# A nanobody against small ribosomal subunit protein uS2c

The starting design is a nanobody (VHH) that lays its CDR3 across a largely helical face of the target, small ribosomal subunit protein uS2c (rps2). All structures and binding outcomes here are computed predictions, not assay results.

Target: MNFELKNFNTIRINKNQTILIKTTNLENSSKEDTYQFILKMLKAGVHFGHKIKKWNPKMSPFIYQKLQGIHIIDIIQSYTYLKKACKLVYSKSLTDNYNTFLFVGTKKQSPIPNSIFYHASRCNSFYINNKWLSGMLTNWENTTRSINTLKYLKVYQKTNMFSKLSMKTHSIIDKKKNRLEKYFGGIQNMTSLPSTVILVGQHNEITASKECRKLGINNITILDTDCNPEFVDLFIPANDDSSSSLNLILGELQVAINIGRQKFCENLKTWKNSSSILKQI

Starting design: EVQLVESGGGLVQPGGSLRLSCAASGFTFSDHYMAWYRQAPGKGRELVAGIYSDDSTSYADSVKGRFTISRDNAKNTLYLQMNSLRPEDTAVYYCARDDYTWGSYTRTDSWGQGTLVTVSS

Numbering is sequential along each chain, not by an antibody scheme. In CDR3, Trp102 sits among target Phe37, Tyr79, Leu82, Lys83 and Cys86, while Tyr100 lies against target Cys86, Lys87, Tyr90, Ala256 and Ile259. Binder Trp102 and Tyr105 both hydrogen-bond to target Glu252. Binder Asp99, Arg107 and Asp109 form salt bridges with target Lys87, Glu266 and Lys263, respectively. Tyrosines from CDR1 and CDR2 meet target Ser91, and the framework rests on target Trp271.

Each variant is compared with the working design, the best one so far.

## Y100I, W102F and R107K

Status of Y100I, W102F and R107K: predicted affinity falls, and the starting design stays. All three swaps shrink CDR3 side chains. Ile100 keeps only target Tyr90 from its patch. Phe102 stays in the pocket but, lacking the indole NH, loses the hydrogen bond to target Glu252. Lys107 still pairs with target Glu266 but leaves Tyr90. The pose also shifts. Lost packing is a likely cause, though no single swap can be blamed.

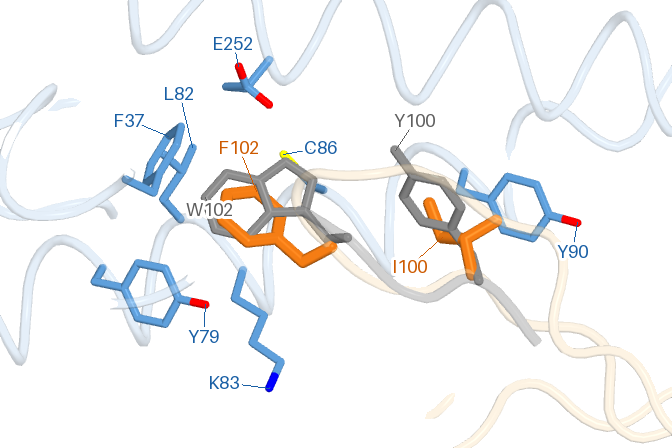
W102F and Y100I, with old side chains in gray, new ones in orange and target residues, including Phe37, Tyr90 and Glu252, in blue. In every panel, a dashed line is a polar contact in that particular model; some don't hold up in repeat predictions, and the text doesn't count them.

## H32D, T106R, R107Y and S110H

The H32D, T106R, R107Y and S110H variant is predicted to bind slightly better and becomes the working design. In CDR1, Asp32 gains a salt bridge to target Lys87, where histidine had no steady partner. In CDR3, Tyr107 gives up the salt bridge to target Glu266 but adds Ile259 to its packing against Tyr90 and Lys263. Binder positions 106 and 110 make no lasting contact before or after. Either the new charge pair or the ring's packing could account for the gain.

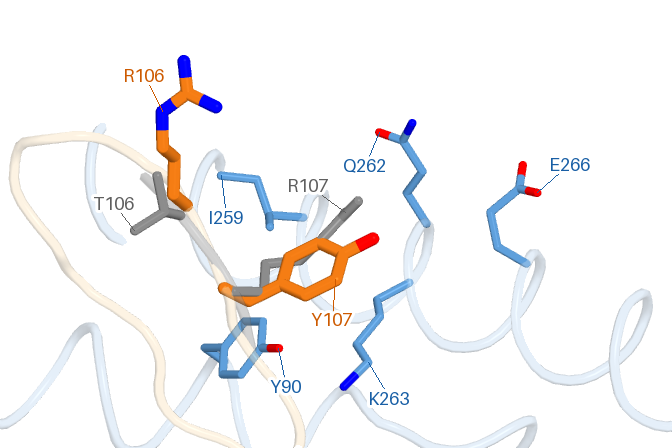
R107Y and T106R, with target Tyr90, Ile259, Lys263 and Glu266.

## D32N and T108E

D32N with T108E is expected to leave binding about as it is, and the pair is not kept. Neutral Asn32 loses the salt bridge to target Lys87, and CDR3 position 108 has no steady contact as threonine or glutamate. This suggests the CDR1 salt bridge contributes little.

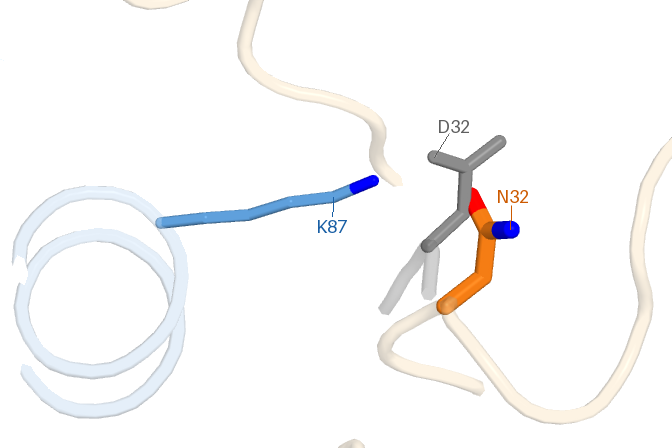
D32N, with target Lys87.

## D32N and S53P

Status of D32N with S53P: predicted affinity holds about level, and the working design is unchanged. Asn32 only grazes target Lys87 instead of pairing with it. In CDR2, Ser53 brushes target Leu88, and proline brushes both Leu88 and Ser91. Contacts this light seem to matter little.

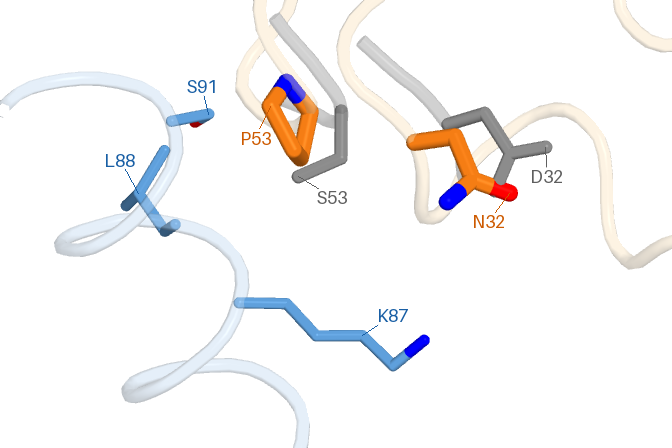
S53P and D32N, with target Lys87, Leu88 and Ser91.

## D32N and T108S

The D32N and T108S variant is predicted to bind slightly better, and both swaps are carried forward. The salt bridge from binder position 32 to target Lys87 disappears again, and Ser108, like threonine, has no stable contact. The contacts do not explain this small gain.

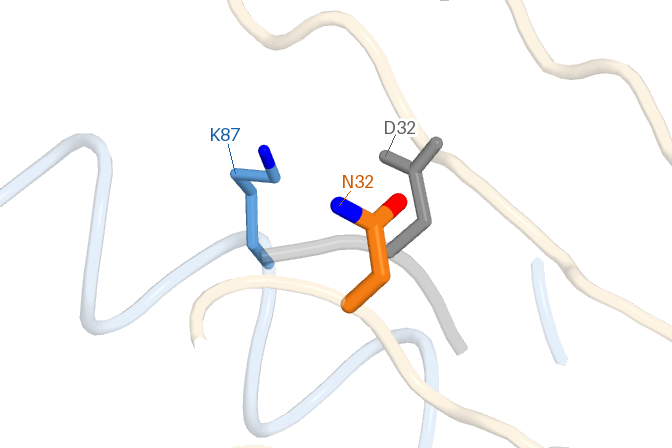
D32N, shown with target Lys87.

## F27S and S108T

F27S with S108T is expected to weaken binding slightly, so neither swap is kept. Neither CDR1 position 27 nor CDR3 position 108 steadily touches the target in either form. However, the pose shifts: binder Asp99 loses its salt bridge to target Lys87, and binder Tyr100 leaves target Cys86. A phenylalanine early in CDR1 often supports the loop's fold, so the effect may be indirect.

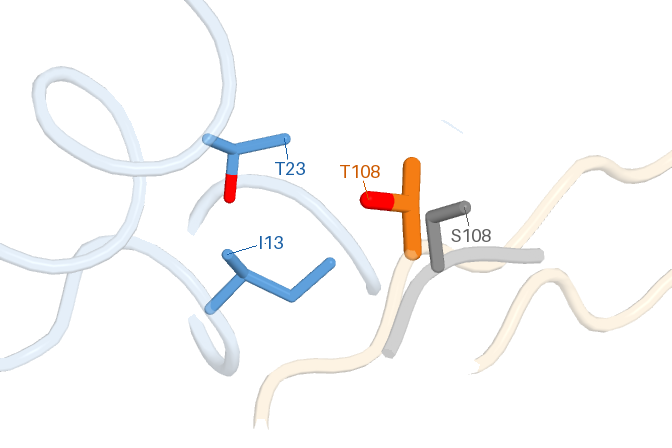
S108T, with target Ile13 and Thr23.

## D99T and S108T

Status of D99T with S108T: predicted affinity drops sharply, and the variant is set aside. Threonine cannot supply the charge that CDR3 Asp99 offers target Lys87. The variant cannot be placed reliably on the target, so its new contacts are unknown. Suspicion falls on D99T, since the previous variant carries S108T at little cost. That variant also loses the salt bridge, though, so Asp99 may additionally help shape the loop.

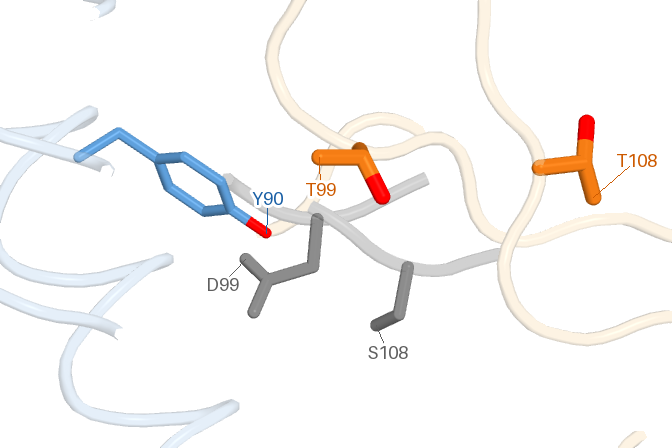
D99T and S108T, with target Tyr90 and the old binder laid onto the new pose.

## S58H, T101E, Y107R and S108T

The S58H, T101E, Y107R and S108T variant binds slightly better in the model and becomes the working design. In CDR2, His58 reaches target Thr95, which serine did not, and binder Tyr52 gains a hydrogen bond to the same residue. Arg107 keeps the tyrosine's packing and replaces the hydrogen bond it now makes to target Glu266 with a salt bridge, although this puts a positive charge near target Lys263. Binder positions 101 and 108 remain without steady partners.

The pose shifts, and the framework loses contacts with target Trp271 and Ser275. The gains appear to narrowly outweigh these losses, but no one swap can take the credit.

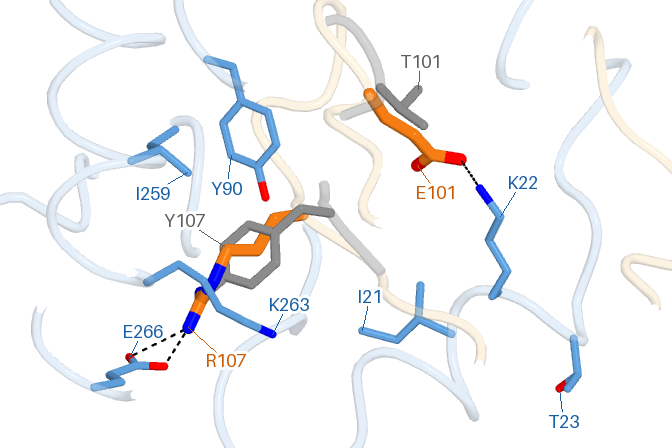
Y107R and T101E, with target residues including Lys22, Tyr90, Lys263 and Glu266.

## Y105M and R106V

Y105M with R106V is expected to weaken binding and is dropped. Met105 keeps target Val255 and adds Phe8, Ile21, Lys22 and Ile259, but has no hydroxyl to hydrogen-bond with Glu252. Val106 skims target Glu27, where arginine had no steady contact, and binder Asp98 loses a salt bridge to target Lys263. Wider nonpolar contact apparently fails to repay the lost polar bonds.

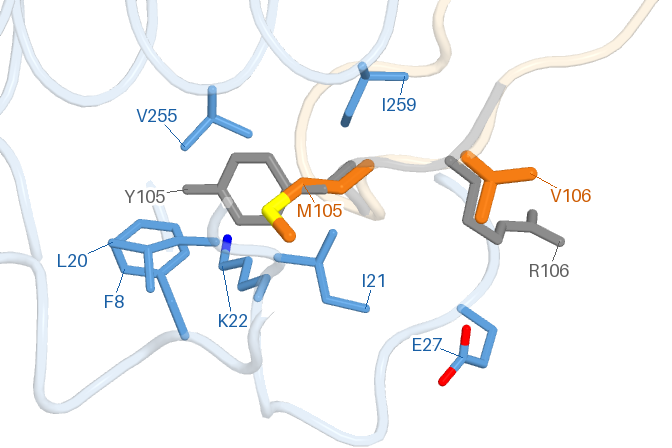
Y105M and R106V, with target Phe8, Ile21, Glu27, Val255 and Ile259.

## S30D, S104K and R107Y

Status of S30D, S104K and R107Y: modelled affinity is about the same, and the working design stands. CDR1 position 30 still lacks a steady contact, and Lys104 only just reaches target Asp33. Tyr107 removes the like charge beside target Lys263, but it leaves Ile259 and holds Glu266 by a hydrogen bond instead of a salt bridge. These changes and some added framework contacts may roughly cancel.

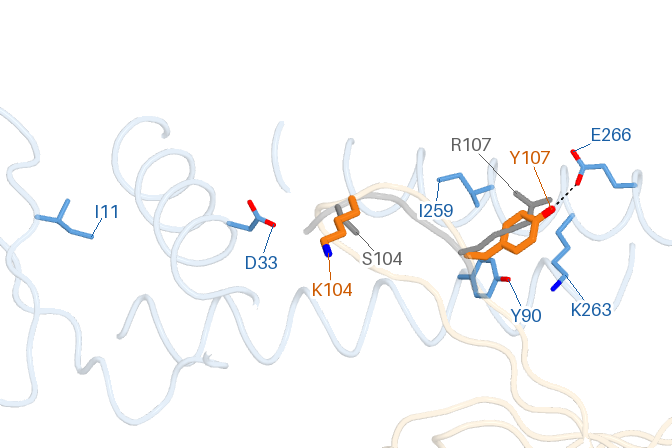
R107Y and S104K, with target Asp33, Tyr90, Lys263 and Glu266.

## S53N

The S53N variant is predicted to bind about as well and is not adopted. The longer Asn53 settles against target Leu88, which serine only brushed. As the pose shifts, binder Arg107 gains a hydrogen bond to target Tyr90, but CDR3 loses its salt bridges to target Lys263 and Glu266. Closer CDR2 packing may be offset by that loss.

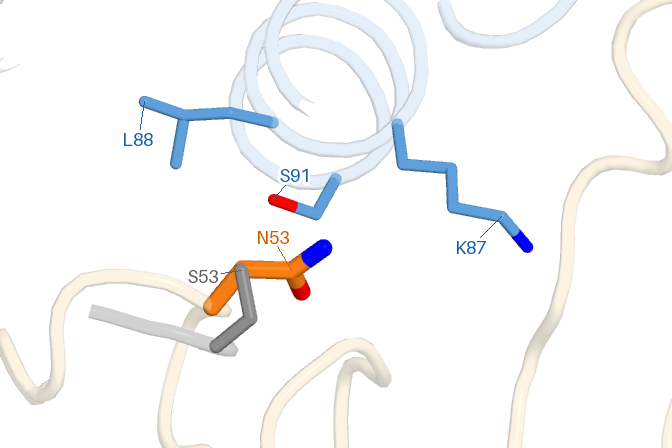
S53N, with target Lys87, Leu88 and Ser91.

## Y105H and R107Y

Y105H with R107Y is expected to leave binding essentially unchanged, so the working design stays. In a shifted pose, His105 preserves the hydrogen bond to target Glu252 and the contact with Val255. Tyr107 keeps the arginine's packing and trades its salt bridge to target Glu266 for a hydrogen bond. Set beside the methionine variant, this suggests position 105 suits a ring that can donate a hydrogen bond.

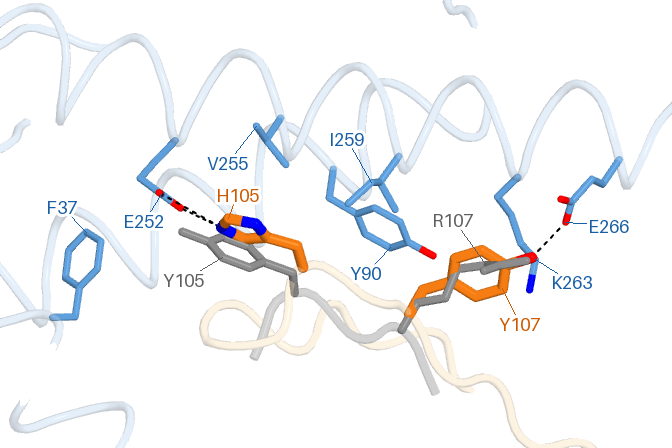
R107Y and Y105H, with target Tyr90, Glu252, Val255 and Glu266.

## G103P and R107Y

Status of G103P with R107Y: predicted affinity improves, and both swaps enter the working design. Gly103 had no steady contact, whereas proline lies against target Asp33, Phe37 and Tyr79, extending the patch around binder Trp102. Tyr107 again covers target Tyr90, Ile259 and Lys263 and hydrogen-bonds to Glu266. A pose shift returns framework Tyr37 and Arg45 to target Trp271, while a hydrogen bond to target Thr95 and a salt bridge to Lys263 are lost.

Proline, which may also stiffen the loop, is the likelier contributor because the last two variants carrying R107Y come out level. It is not tested alone, however.

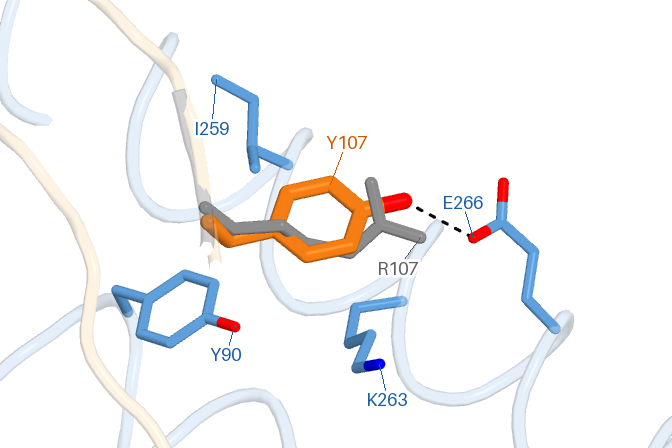
R107Y, with target Tyr90, Ile259, Lys263 and Glu266.

## D98W

The D98W variant is predicted to bind worse and is not kept. Asp98, near the start of CDR3, hydrogen-bonds to target Tyr90 and touches Leu94. Tryptophan keeps Leu94 and reaches target Lys263, Asn267 and Trp271, but loses Tyr90. In the shifted pose, binder Thr28 gains hydrogen bonds, while binder Arg45 and Pro103 leave target Trp271 and Tyr79, respectively. The bulky ring probably disturbs a fit that the small aspartate supports.

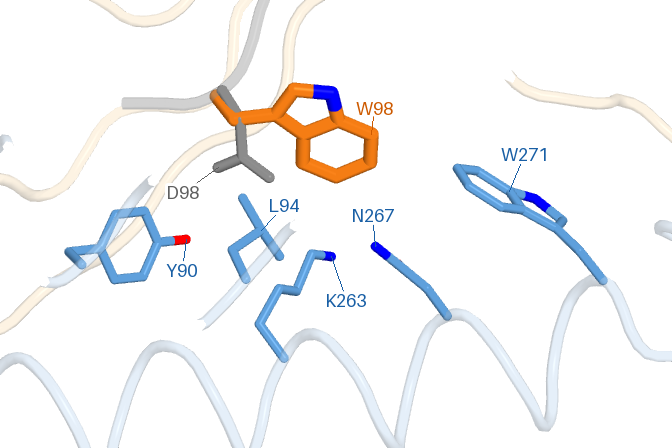
D98W, with target Tyr90, Leu94, Lys263, Asn267 and Trp271.

## H32N, S58H, T101E, G103P, T106R, R107Y and S110H together

The best design overall is the G103P and R107Y variant, which also inherits H32N, S58H, T101E, T106R and S110H relative to the start. It is predicted to bind far better than the starting design, and its interface is modelled with confidence.

Final design: EVQLVESGGGLVQPGGSLRLSCAASGFTFSDNYMAWYRQAPGKGRELVAGIYSDDSTHYADSVKGRFTISRDNAKNTLYLQMNSLRPEDTAVYYCARDDYEWPSYRYTDHWGQGTLVTVSS

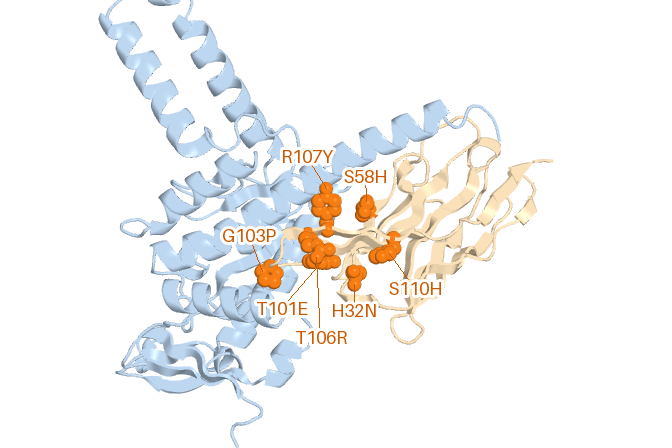
The whole final complex, with the target pale blue, the binder pale orange and side chains that differ from the start as orange spheres.

## What this target wants

The predictions favor a ring-rich CDR3 spread over the target's helices. Binder Tyr100 and Tyr107 cover target Tyr90 and Ile259, while binder Trp102 and Pro103 cover target Phe37 and Tyr79. Arginine is also workable at 107. Position 105 appears to need a hydrogen-bonding ring, tyrosine or histidine, facing target Glu252. Aspartates at binder positions 98, 99 and 109 suit target Tyr90, Lys87 and Lys263, respectively. Binder Tyr33 and Tyr52 add support around target Ser91, as does the framework at target Trp271.

The predictions disfavor shrinking binder Tyr100 and Trp102 together, or placing a bulky ring at 98. Variants that replace Asp99 or remove the hydrogen bond at 105 also fare worse. Touching more of the target does not appear to help when it costs these polar anchors.